How can a small helical surface grip an exposed β-sheet that mixes greasy side chains, charged groups and a strand edge with free backbone groups? That is the problem at this site on an aminoglycoside phosphotransferase domain-containing protein from Actinomycetes.

Target sequence: MEGVEPVWRNEAGGLTFAVAGTPGHPEIYAKWNPASSGESLEDEARRMTWLRERHPVPEVIELDTRGSGEVLLTRALPGESAVSALWRATPEAALRALGEGLRRLHSVPIGGCPYDWSAERRLAALDARRGVTPLGSVPPVDRLVLCQGDPCAPNTLIGDDGSFLAHVDLARLGVADRWADLAVMSMSLAWNYGDVDETVFWEAYGADPAPARIDYYRRLWNAE

Starting minibinder, 89 residues: MAREYYDPDTGVRIREVETPEGEVLEFEQGERFIQALLDGDADEAYEHQVDAMNVVKDLPGITEAERRRLYIEVLHAFGEVIYQILRRR

The binder meets the sheet through its second and third helices. All structures here, and all verdicts on whether binding rises, falls or holds, are computed rather than measured. Each step makes swaps in the baseline, the best design so far, and is compared with it.

Q: Binder A42 in helix 2 and Y83 in helix 3 make no lasting target contact. In what direction, if any, would A42P+Y83D move predicted binding?

A: Upward, and both swaps enter the baseline. P42 grazes target R9, D83 rests against target P34, and binder V50 gains target F17. A wider footprint may explain the gain, though neither swap can be credited alone.

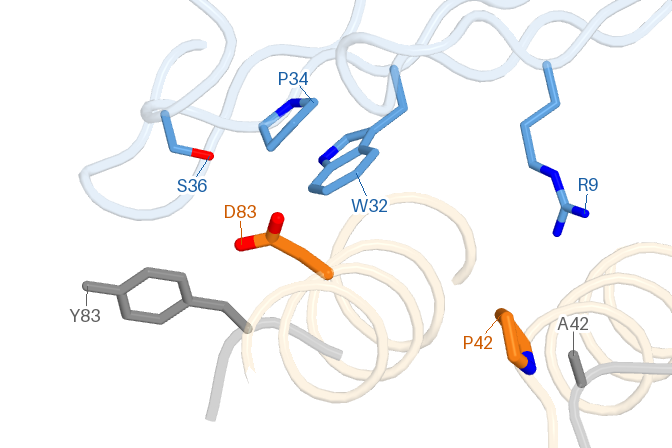
A42P+Y83D, with old side chains in gray, new ones in orange, and target R9, W32, P34 and S36 in blue. In every panel, a dashed line is a polar contact in that particular model; only those that persist from model to model count as bonds in the text.

Q: In helix 3, binder L75 lies against target F17, W32 and V71, while binder H76 hydrogen-bonds to target D64 and R66. Does L75F+H76Y leave binding unchanged?

A: No, predicted binding goes down. F75 adds target A30, and Y76 bonds to target D64 and G69 but no longer to R66. Binder Y46 loses target P6 and F17, suggesting that the larger rings disturb the seating of helix 2.

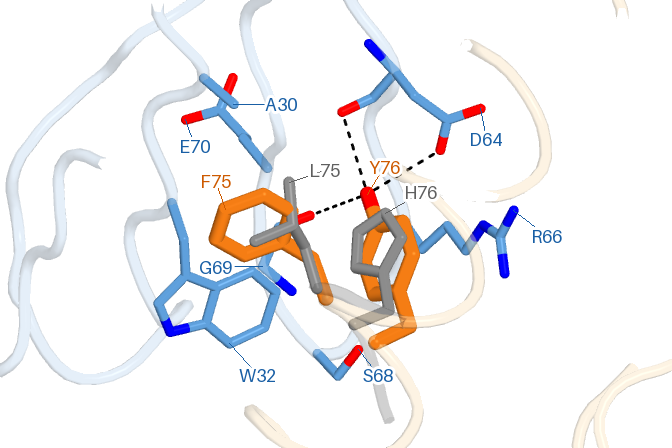
L75F+H76Y beside target A30, W32, D64, R66 and G69.

Q: Binder M53 in helix 2 touches target V4, and binder L75 covers the patch around target F17. Is the binder improved by M53Y+L75F?

A: It appears not; modelled binding worsens greatly. Y53 adds target F17 and F75 adds target A30, while binder K57 loses target V19. The rings may be too bulky here, despite reaching more residues.

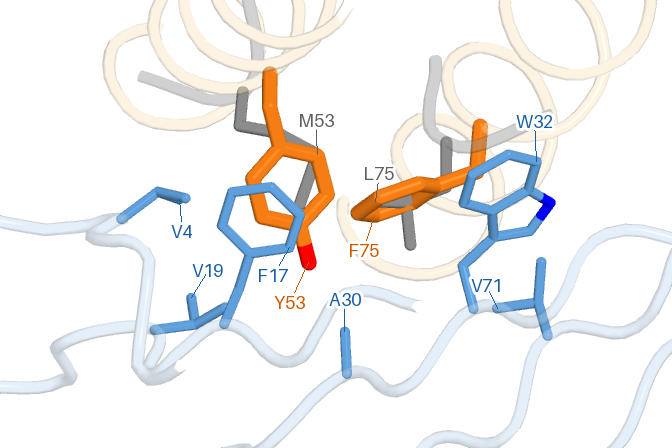
M53Y+L75F with target V4, F17, V19, A30, W32 and V71.

Q: Binder M53 meets target V4, and binder G79 in helix 3 just brushes target W32. Should M53K+G79L bind worse than the baseline?

A: Yes, it is predicted to be far worse, and no reliable bound arrangement emerges. Lysine may bring charge onto a greasy patch, or leucine may lack room where glycine fits, but there are no contacts to check this against.

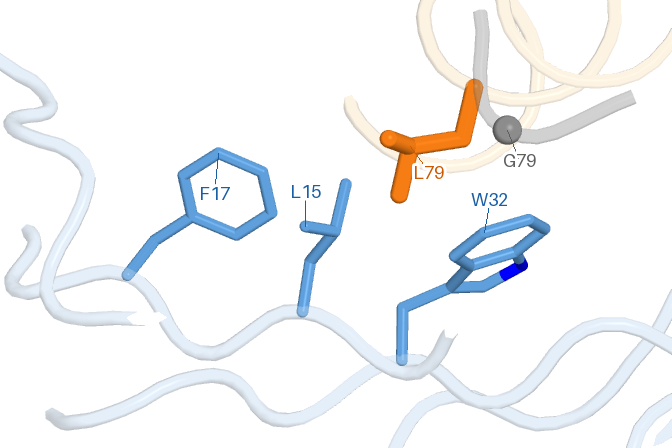
G79L near target L15, F17 and W32.

Q: Binder I72 in helix 3 spans target E62, D64, V71 and L73, and binder L75 shares target V71. Which way, if any, would I72R+L75M move predicted binding?

A: Downward. R72 forms salt bridges with target E62 and D64 but gives up V71 and L73, while M75 adds target A30 and K31. Exposed ion pairs may be poor payment for lost hydrophobic contact.

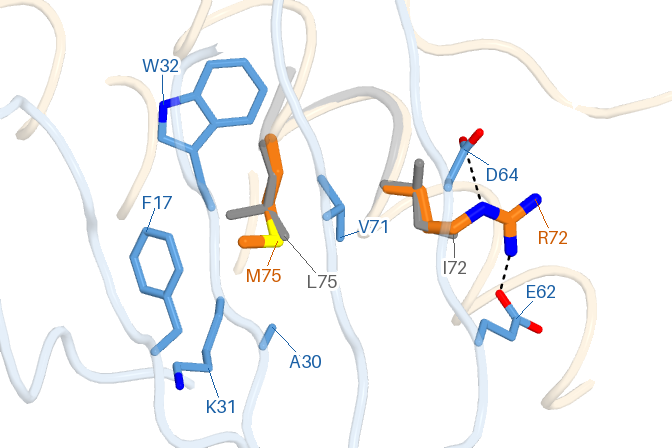
I72R+L75M among target F17, A30, K31, W32, E62, D64 and V71.

Q: Binder M53 leans on target V4, and binder Y71 in helix 3 on target V19. Does M53Q+Y71Q leave binding unchanged?

A: No, computed binding drops steeply. Neither glutamine holds a contact, the binder shifts, and its D43 loses a salt bridge to target R9. Polar amides probably make poor partners for these valines.

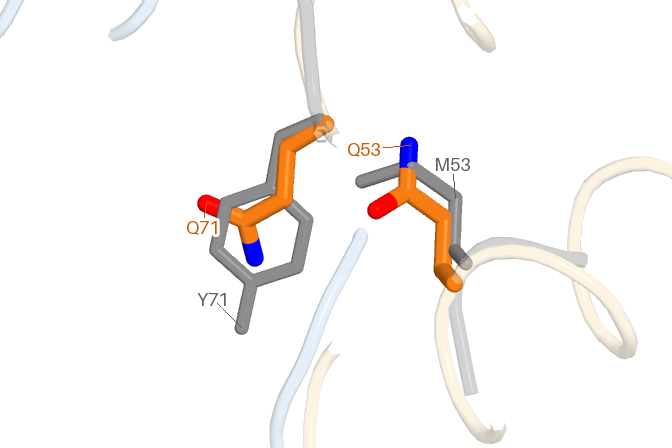
M53Q+Y71Q, with the baseline overlaid on the variant's pose and no target residues drawn.

Q: Binder V17 in strand 2 has no regular target partner, and binder Q49 in helix 2 touches target F17. Is the binder improved by V17I+Q49A?

A: It appears so; predicted binding rises, and both swaps join the baseline. I17 still has no partner, while A49 keeps target F17. Binder P42, M53 and L75 now settle against target R9, F17 and A30, respectively. Alanine may let the helix sit closer, although I17 could help within the fold.

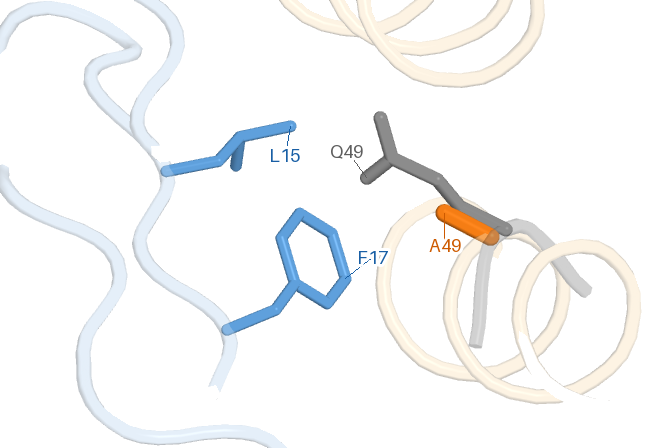
Q49A next to target L15 and F17.

Q: Binder L75 nestles among target F17, A30, K31, W32 and V71, and binder D83 meets target P34. Should L75Q+D83K bind worse than the baseline?

A: Yes, far worse by prediction, with no dependable placement on the target. A polar group in the hydrophobic center is a plausible cause, but the charge reversal may also matter.

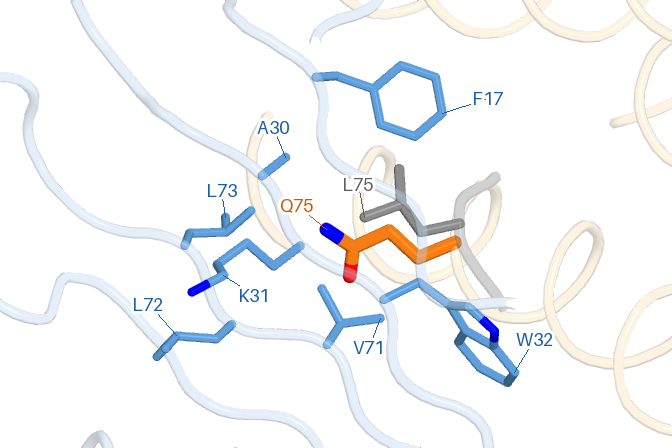
L75Q overlaid on the baseline's pose, with target F17, A30, K31, W32 and V71.

Q: Binder P42 rests on target R9, and binder M53 on target V4 and F17. In what direction, if any, would P42M+M53Q move modelled binding?

A: Sharply downward. M42 keeps target R9, but Q53 loses target F17, and binder Y46 loses hydrogen bonds to the backbone of target V7 and W8. Either added polarity or the removal of proline could unsettle helix 2.

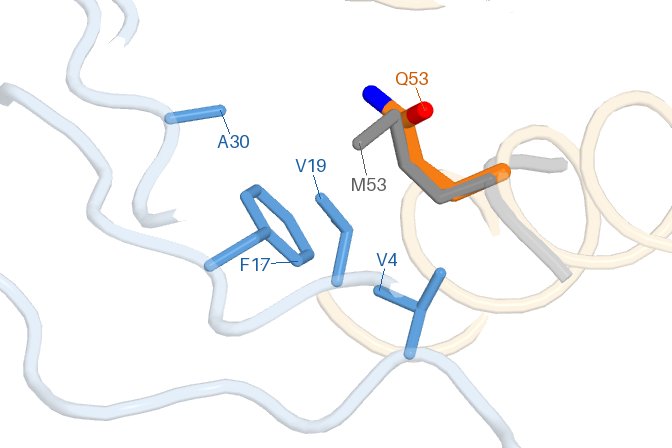
M53Q facing target V4, F17, V19 and A30.

Q: Binder Y46 in helix 2 contacts target P6, W8, R9, L15 and F17 and hydrogen-bonds to the backbone of V7, W8 and T16. Binder A49 touches target F17. Does Y46L+A49S leave binding unchanged?

A: No, expected binding falls. L46 retains only target L15 and F17, and S49 scarcely reaches the latter. Leucine's side chain cannot hydrogen-bond to the strands, which likely contributes.

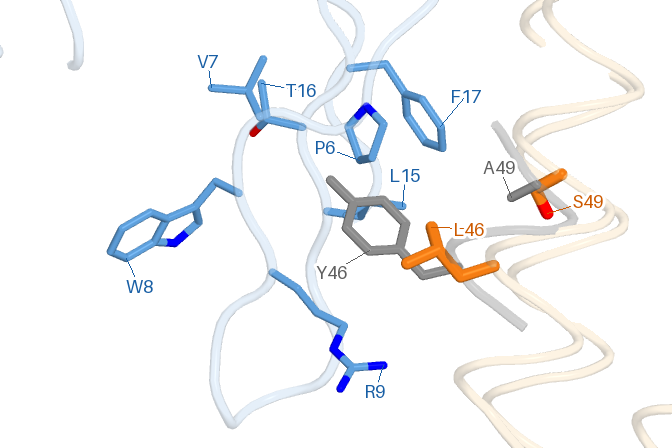
Y46L+A49S with target P6, V7, W8, R9, L15, T16 and F17.

Q: Binder Y46 holds that same network, and binder N54 in helix 2 touches target V4 and hydrogen-bonds to its backbone. Is the binder improved by Y46V+N54M?

A: It appears not; predicted binding weakens. V46 reaches only target P6, and M54 lies against target G3 and V4. Both positions lose their bonds to the target backbone, which greasy contact apparently does not replace.

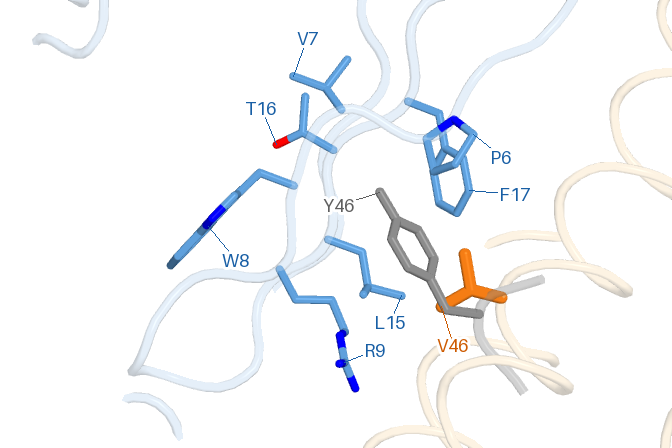
Y46V beside target P6, V7, W8, R9, L15, T16 and F17.

Q: In helix 3, binder R69 has no persistent contact in this baseline, and binder L86 skims target R9, E11, A12 and G13. Should R69Y+L86M bind worse than the baseline?

A: Yes, it is computed to be worse. Y69 finds no partner, and M86 rests on target E11 and G13. Binder L75 loses target A30 and K31, and binder H76 loses target W32. The local contacts do not explain why the center loosens.

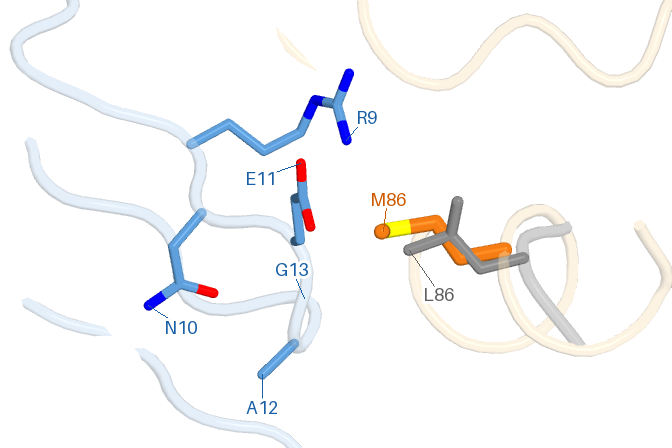
L86M near target R9, N10, E11, A12 and G13.

Q: Binder V50 in helix 2 covers target P6 and F17, and binder N54 bonds to the backbone of target V4. Which way, if any, would V50A+N54V move predicted binding?

A: Far downward. A50 keeps its partners and adds target V4, which V54 touches without a hydrogen bond. Binder Y46 also loses its bonds to target V7 and W8, suggesting a poorer fit along the sheet's edge.

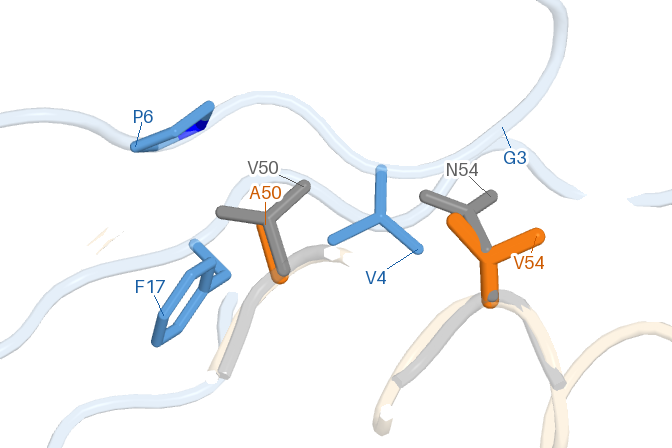
V50A+N54V with target G3, V4, P6 and F17.

Q: Binder M53 touches target V4 and F17, next to the backbone bond made by binder N54. Does M53W+N54S leave binding unchanged?

A: No, modelled binding falls a long way. W53 trades target F17 for V19 and A30, and S54 only grazes target V4. Serine may be too short for the bond, and tryptophan too large for the space.

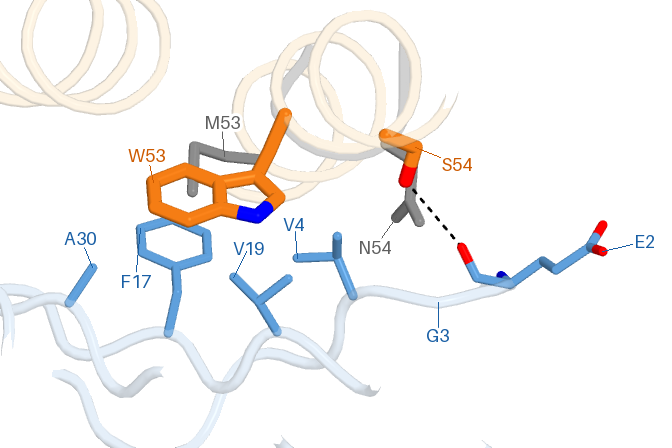
M53W+N54S among target E2, G3, V4, F17, V19 and A30.

Q: Binder V50 meets target P6 and F17, and binder Y71 meets target V19. Is the binder improved by V50A+Y71L?

A: It appears not; expected binding is much weaker. A50 exchanges target P6 for V4, and L71 hardly reaches target V19. The smaller side chains probably leave this patch underfilled.

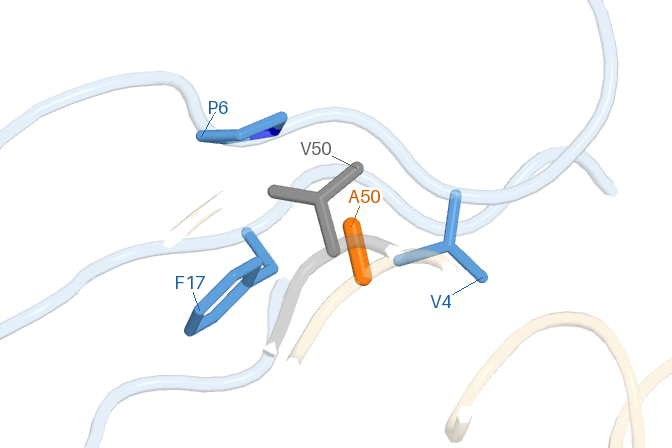
V50A next to target V4, P6 and F17.

Q: Binder H76 touches target W32, R66, E70 and V71 and hydrogen-bonds to D64 and R66. Binder L86 skims the loop around target A12. Should H76I+L86K bind worse than the baseline?

A: Yes, it is predicted to be much worse. I76 keeps only target R66 and V71, without hydrogen bonds, and K86 brushes target A12 and G13. Losing histidine's polar links is a likely contributor.

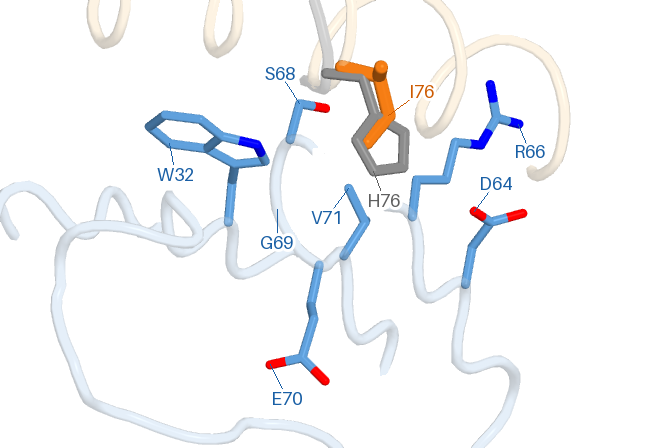
H76I beside target W32, D64, R66, E70 and V71.

The best design overall carries V17I+A42P+Q49A+Y83D and is predicted to bind far better than the start.

Final sequence: MAREYYDPDTGVRIREIETPEGEVLEFEQGERFIQALLDGDPDEAYEHAVDAMNVVKDLPGITEAERRRLYIEVLHAFGEVIDQILRRR

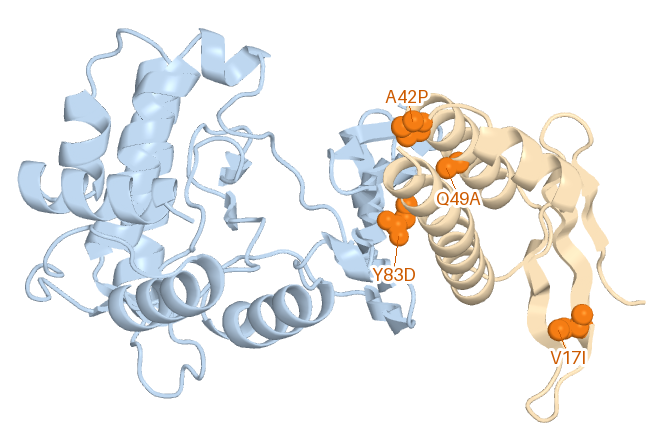
The final complex, with the target pale blue, the binder pale orange, and side chains that differ from the start as orange spheres.

Because swaps come in pairs, this target's preferences at single positions are inferences. The predictions favor a hydrophobic center of moderate bulk: binder V50, M53 and L75 around target F17, with a small A49 alongside. Binder Y71 covers target V19, and binder I72 covers target V71 and L73.

Around that center, they favor well-placed polar groups: binder Y46 and N54 bonding to the target's strand backbone, and binder H76 to target D64 and R66. At the rim, the best model has binder P42 and D83 against target R9 and P34, plus salt bridges, untested by swaps, from binder D43 and E73 to target R9 and R66.

The predictions argue against aromatic or polar replacements at binder positions 53 and 75, smaller side chains at 50 and 71, charge at 72, and giving up the hydrogen bonds at 46, 54 and 76, even when a swap brings new contacts.